# Changing a minibinder against thioredoxin

The target is thioredoxin from Flavobacteriaceae.

Target sequence: MKVTFTFLVALLTLTSCKAQEKTSTNTTTENTVVSTSESTPQDNDYSGKITEEDFKSGNLKEWFMPGYEAYEPEEEIVEKINKNIDEYKIKVFMGTWCSDSRREIPKLYSLLDKIDYNQDQLEVIAVDRSKTTAQGYEKNYDIQFVPTIIFIDKNGKEVNRFVEFPQETLEEDILNIVTNQPYKNSYAD

Starting binder: QADAELDRILRELRRSRGGGIREYIRQIREYIRRNFGLDQRRYLSRQLFILNQQHRAGIKRYPRFFRSREGRQQLVTSVARMIDQVARAAAAQ

Computed backbone of the complex, before any changes:
């Protein structure tokens, strides 16, 4: 008897934060609008410091709220994170245009809200598609890919970072970081 | 030899009785980090993330199959194929 779950793995479905490849050129008659430095977000592109209220009550809620509400981490893992995470500040670099950020950032907020993490210890920075901000908030953090979630101890020292996508799951990765277990993102040496 | 290391990891994953899959996935991630340049590493690491998620979802939906030797072999075959495809594409350049 052949009970074959021929899960045809669609091996090469590429979804990436390089989604900027369409249209950049063509027919653009040079009239680059140069006027407003406080740029209007295009396709929900935010730049600079961003808050949970911005995600939940602004234009971003269309992708934020579904991800936030659907996230159901195992309760045991959440409890272990809760016992350890308060000693860390968290600094996040993300792109509102980035599918990886849209996947992970709602989960991060959902997790932190489930354990009543002190939001004064959280700072979230939205970067442009070059992974920069006009204010230079990303300088000295070596942001190669987004999202990047940096954990900083009470001495101000970075202890580890989550980059782009999880090694296991977001919550398992965070648990390993905040409990000082071996952890390397895909790009760590 | 890098190919020998991968073959060992995949052989051990195939023989694991379910409790060790997580460890061997971690070893495959480390293998990818050590043996490929940044662009290939980013691609392969993302594909491994997708395969692992599908396997974990498969265990949740169809645990008898995905915890079986056949389910582990399917994961092994998928990982081997994706790495081989990237390695062969690089050699052809």
């Amino acid at each position: 008897m052949k009970v074959t779950f021929t899960f045809l793995v669609a091996l090469l479905t590429l979804t990436s934060c390089k989604a900027q490849e369409k249209t950049s050129t063509n027919t653009t008659t040079e009239n680059t609008v140069v006027s407003t430095s406080e740029s209007t977000p295009q396709d929900n592109d935010y730049s600079g410091k961003i808050t949970e209220e911005d995600f939940k009550s602004g234009n971003l809620k269309e992708w934020f709220m579904p991800g936030y509400e659907a996230y159901e981490p195992e309760e045991e893992i959440v409890e272990k994170i809760n016992k350890n995470i308060d000693e860390y500040k968290i600094k996040v670099f993300m792109g509102t245009w980035c599918s990886d950020s849209r996947r992970e950032i709602p989960k991060l907020y959902s997790l932190l809200d489930k354990i009543d993490y002190n939001q004064d210890q959280l700072e979230v920075i939205a970067v442009d598609r070059s992974k920069t901000t006009a204010q230079g908030y990303e300088k000295n953090y070596d942001i190669q890919f987004v999202p990047t979630i940096i954990f900083i101890d009470k001495n101000g020292k970075e202890v580890n970072r989550f980059v782009e996508f999880p090694q296991e799951t977001l919550e398992e990765d965070i648990l390993n970081i905040v409990t000082n277990q071996p952890y390397k993102n895909s790009y760590a040496d | 030899q890098a190919d020998a290391e991968l073959d060992r990891i995949l052989r051990e994953l195939r023989r694991s009785r379910g409790g060790g899959i997580r460890e061997y996935i971690r070893q495959i991630r480390e293998y990818i980090r050590r043996n490929f340049g940044l662009d290939q590493r980013r691609y392969l690491s993302r594909q491994l993330f997708i395969l692992n998620q599908q396997h974990r979802a498969g265990i949740k939906r169809y645990p008898r199959f995905f915890r079986s030797r056949e389910g582990r072999q399917q994961l092994v075959t998928s990982v081997a194929r994706m790495i081989d495809q990237v390695a062969r594409a690089a050699a052809a350049q």

All structures here are computed, and every effect on binding is a prediction rather than a measurement.

## Trial 1

Q: Is predicted binding enhanced by R41N+R46E+Y62W?

A: No, greatly diminished, so the starting design remains the parent, the best design so far. Binder Arg46 forms salt bridges with target Asp100 and Glu164, which would probably repel a glutamate. The variant cannot be placed reliably, so its contacts are unknown.

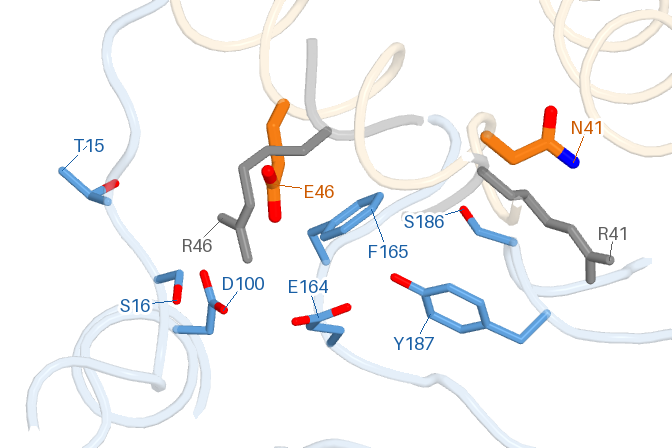
R46E+R41N overlaid on the parent's pose, with old side chains gray, new ones orange and target residues, including Asp100, Glu164 and Tyr187, blue. The close-ups each come from a single predicted structure, whose polar contacts are dashed; the text follows the consensus of the predictions, so the two can differ.

## Trial 2

Q: How is R33Y+R41E+L51F expected to bind relative to the parent?

A: Likely far worse. Binder Arg33 hydrogen-bonds to the backbone of target Ala188, and binder Leu51 rests against target Val9. Aromatic rings may fit these sites poorly, but no dependable pose emerges to confirm this.

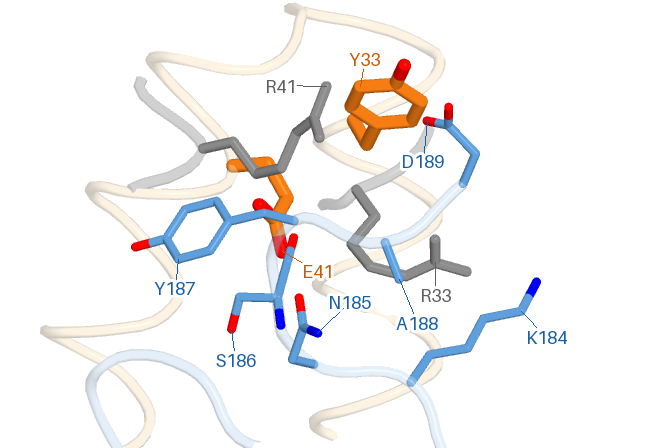
R33Y+R41E overlaid on the parent's pose, with target Lys184 through Asp189.

## Trial 3

Q: Does R29A+R42L+Q47N bring about stronger modelled binding?

A: No, it weakens sharply. Binder Arg29 and Arg42 pair with target Glu168 and Glu164, respectively. Neither alanine nor leucine can form a salt bridge, which may explain why the variant finds no convincing placement.

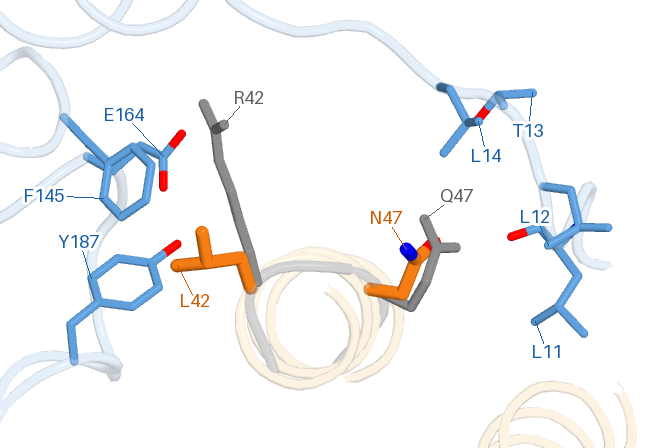
R42L+Q47N overlaid on the parent's pose, with target Leu12, Phe145, Glu164 and Tyr187.

## Trial 4

Q: Does R22W+R33Q+F66R tend to improve or spoil predicted binding?

A: It tends to spoil it badly. Binder Trp22 cannot keep arginine's salt bridges to target Glu168 and Glu172, while binder Gln33 only grazes target Asn185 and Ser186. The pose shifts, plausibly because the binder's second helix loses these anchors.

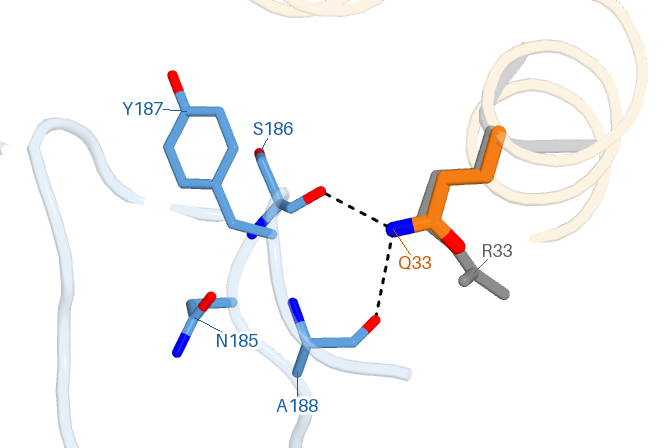
R33Q with target Asn185 through Ala188, the parent overlaid on the new pose.

## Trial 5

Q: Is the effect of R41Y+Y62F+M82V on computed affinity positive, negative, or null?

A: Strongly negative. Binder Tyr41 gains packing against target Ser186, and binder Phe62 against target Val3 and Phe5. However, the unchanged binder Arg33 loses its packing against target Lys184 and Ser186, which may outweigh those gains.

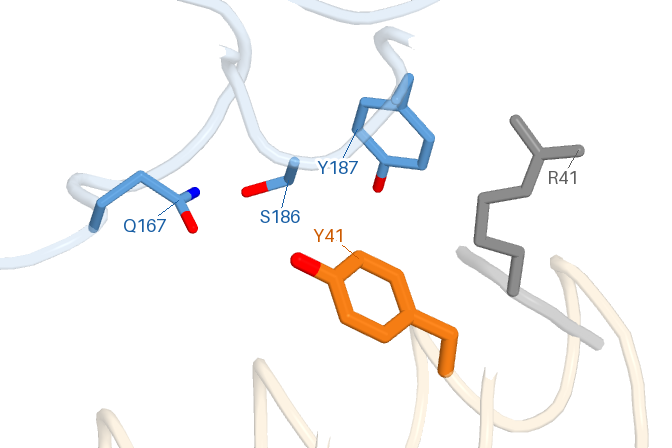
R41Y with target Gln167, Ser186 and Tyr187.

## Trial 6

Q: Is modelled binding enhanced by R41Q+Q74M+Q85Y?

A: No, greatly diminished. Binder Met74 sits more snugly against target Phe5 than glutamine does, but binder Gln41 and Tyr85 make no lasting contact. The pose shifts and binder Arg33 again leaves target Lys184 and Ser186, a possible cause.

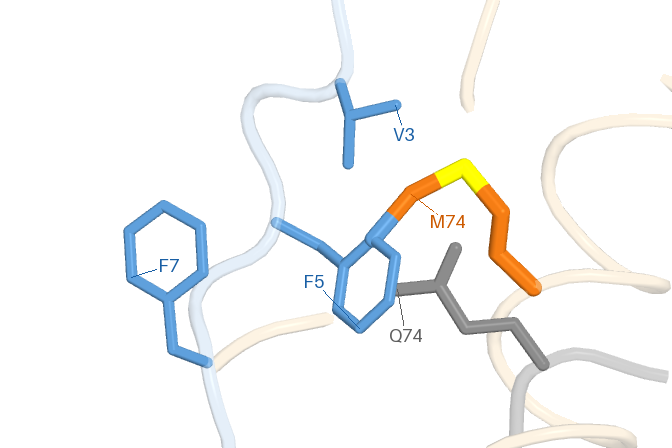
Q74M with target Val3, Phe5 and Phe7.

## Trial 7

Q: What is the expected binding outcome of R29L+R41Q+Y43M?

A: Likely impaired. Binder Leu29 still lies against target Gln167 but lacks arginine's hydrogen bonds to it and the salt bridge to target Glu168. In the shifted pose, new hydrogen bonds from binder Arg33 and Arg42 may partly compensate.

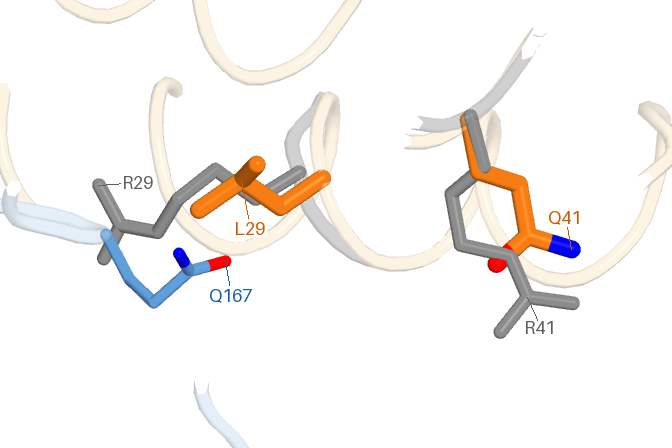
R29L+R41Q with target Gln167, the parent overlaid on the new pose.

## Trial 8

Q: Does R33H+R46N+F65W bring about stronger predicted binding?

A: No, it weakens greatly. Binder Asn46 keeps contact with target Phe165 but, being neutral, forfeits the salt bridges to target Asp100 and Glu164. Binder His33 holds target Ala188 but not Lys184 or Ser186. Packing of binder Trp65 against target Met1 and Phe5 apparently cannot compensate.

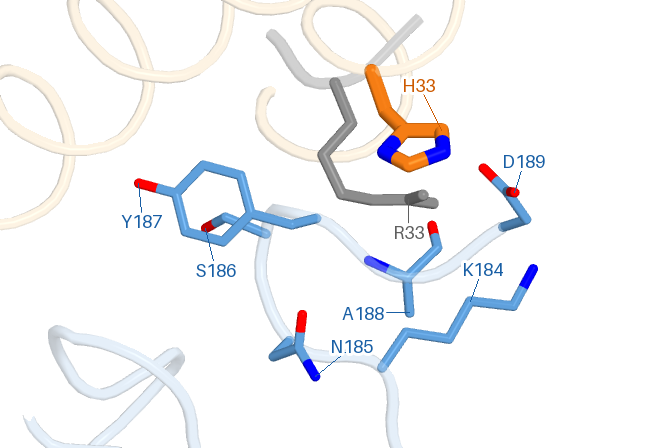
R33H with target Lys184 through Asp189.

## Trial 9

Q: Does R42V+Q47M+I50H tend to improve or spoil modelled binding?

A: It seems to do neither, and the parent stays. Binder Val42 gives up the salt bridge to target Glu164 and, in a shifted pose, nestles against target Phe165, Ser186 and Tyr187. Binder Arg33 and Arg41 gain hydrogen bonds to the target backbone, perhaps balancing the loss.

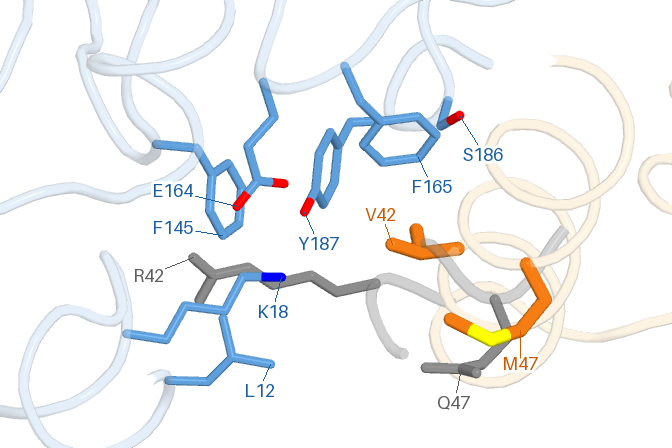
R42V+Q47M with target Leu12, Glu164, Phe165 and Tyr187.

## Trial 10

Q: Is the effect of I25K+Y43F+S45M on predicted affinity positive, negative, or null?

A: Positive, and this variant becomes the parent. Binder Met45, longer and more hydrophobic than serine, keeps contact with target Phe165 and also reaches Ser186. Binder Phe43 meets target Thr13, while binder Lys25 has no stable partner. Elsewhere, binder Glu30 pairs with target Lys184, and binder Arg33 gains hydrogen bonds to target Gln167 and the Lys184 backbone. No single change can be credited.

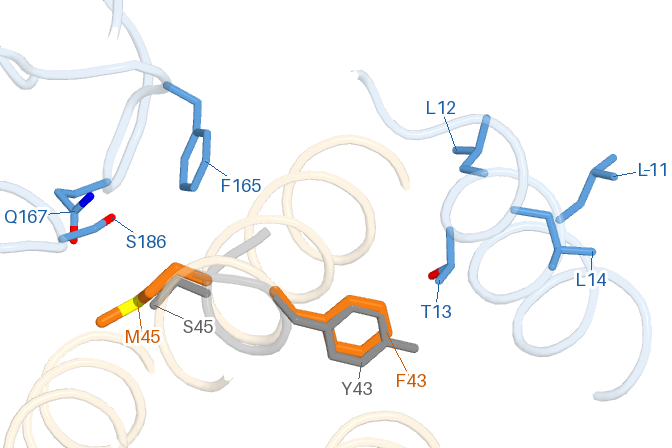
S45M+Y43F with target Thr13, Phe165 and Ser186.

## Trial 11

Q: Is computed binding enhanced by L38M+R42M+M45W?

A: No, greatly diminished. Binder Met38 loses leucine's packing against target Phe145 and Tyr187, and binder Met42 retains target Tyr187 but not Phe145 or Glu164. Binder Trp45 keeps methionine's partners, though its bulk might disturb its neighbours.

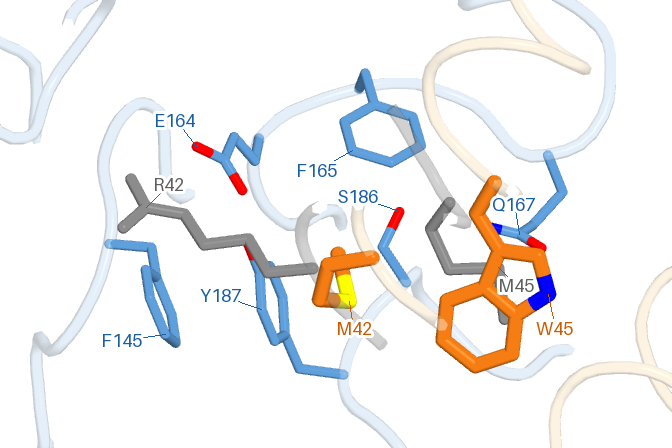
R42M+M45W with target Phe145, Glu164, Phe165 and Tyr187.

## Trial 12

Q: How is R29L+F49T+I50R expected to bind relative to the parent?

A: Likely far worse. Binder Phe49 spans target Arg103, Phe165 and Pro166, whereas the smaller threonine reaches only Pro166, hydrogen-bonding to its backbone. Binder Leu29 merely brushes target Gln167 and cannot pair with Glu168. Either loss could contribute.

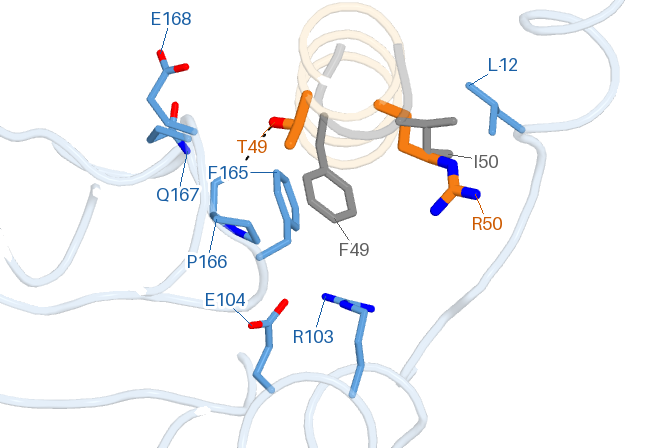
F49T+I50R with target Arg103, Phe165 and Pro166.

## Trial 13

Q: Does R41K+I50V+Q85L bring about stronger modelled binding?

A: Yes, and this variant becomes the parent. Binder Lys41 stays positive and settles against target Tyr187, which arginine only skims. Binder Leu85 adds a hydrophobic contact with target Val9, while binder Val50 has no regular partner. Elsewhere, binder Tyr62, Phe66 and Lys60 engage target Phe5, Phe7 and Glu72, respectively. The broader interface may explain the gain, though no change is tested alone.

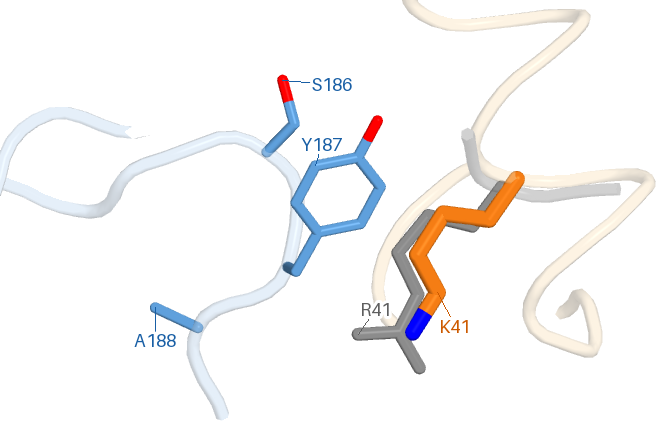
R41K with target Ser186, Tyr187 and Ala188.

## Trial 14

Q: Does R33A+F49Q+Q74K tend to improve or spoil predicted binding?

A: It tends to spoil it severely. Binder Ala33 loses the hydrogen bonds to target Gln167, Lys184 and Asn185, and binder Lys74 loses those to the backbone of target Val3 and Phe5. Binder Gln49 no longer covers target Arg103. All three may contribute.

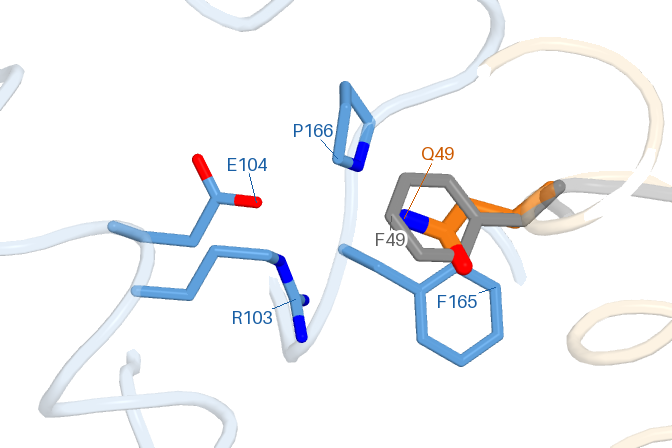
F49Q with target Arg103, Phe165 and Pro166.

## Trial 15

Q: Is the effect of H55Q+R81Q+R88A on computed affinity positive, negative, or null?

A: Essentially null, so the parent stays. Binder Gln55 loses histidine's contact with target Phe7, while binder positions 81 and 88 have little or no contact before or after. These positions appear peripheral.

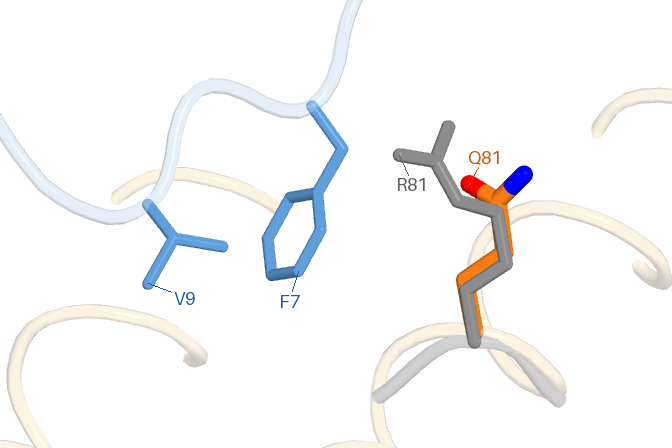
R81Q with target Phe7 and Val9.

## Trial 16

Q: Is predicted binding enhanced by R33N+R46Y+M82R?

A: No, greatly diminished. Binder Tyr46 keeps target Phe165 but loses the salt bridges to Asp100 and Glu164. Binder Asn33 seems too short for arginine's hydrogen bonds, and the charged binder Arg82 gives up methionine's hydrophobic contact with target Val9.

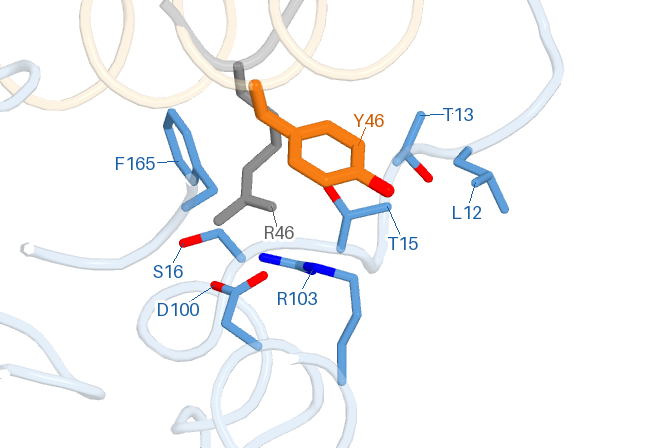
R46Y with target Asp100, Arg103 and Phe165.

## Trial 17

Q: What is the expected binding outcome of F43Y+H55L+R81Q?

A: Likely comparable to the parent, which stays. Binder Tyr43 gains contact with target Ala10, and binder Gln81 leans on target Phe7 as binder Leu55 leaves it. These exchanges may cancel, and phenylalanine seems dispensable at binder position 43.

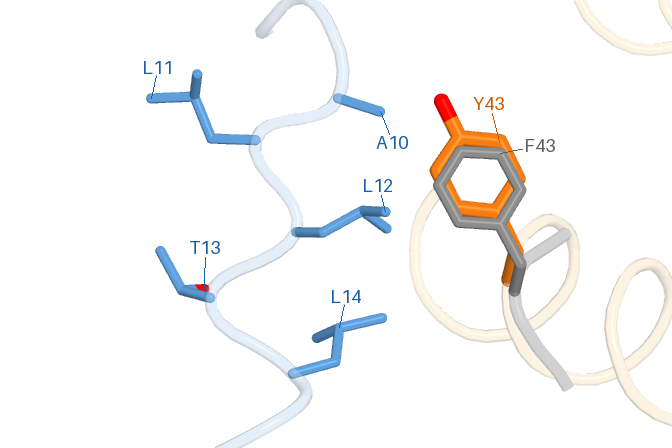
F43Y with target Ala10 through Leu14.

## The best design

The best design comes from trial 13. It carries I25K+R41K+Y43F+S45M+I50V+Q85L and is predicted to bind far better than the start, with a confidently modelled interface.

Final binder: QADAELDRILRELRRSRGGGIREYKRQIREYIRRNFGLDQKRFLMRQLFVLNQQHRAGIKRYPRFFRSREGRQQLVTSVARMIDLVARAAAAQ

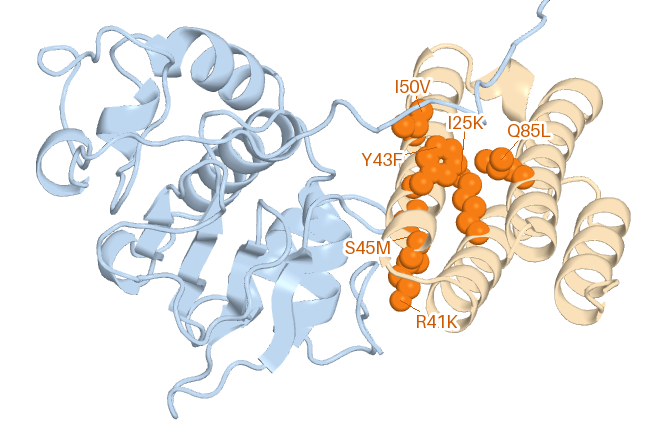
The final complex, with the target pale blue, the binder pale orange and side chains that differ from the start as orange spheres.

## What this target wants

The predictions favor arginine at binder positions 22, 29 and 46, facing the acidic target residues Asp100, Glu164, Glu168 and Glu172, and at binder position 33 for hydrogen bonds to target Gln167 and the backbone around Lys184.

They also favor hydrophobic side chains at binder Leu38, Met45 and Phe49, covering target Phe145, Phe165, Pro166 and Tyr187. Binder Tyr62, Phe66, Met82 and Leu85 extend this packing along target Phe5, Phe7 and Val9. At binder position 41, lysine is the only replacement that accompanies a gain.

The predictions argue against replacing binder Arg22, Arg29, Arg33, Arg46 or Phe49: every variant that does so fares worse, though always with other changes present.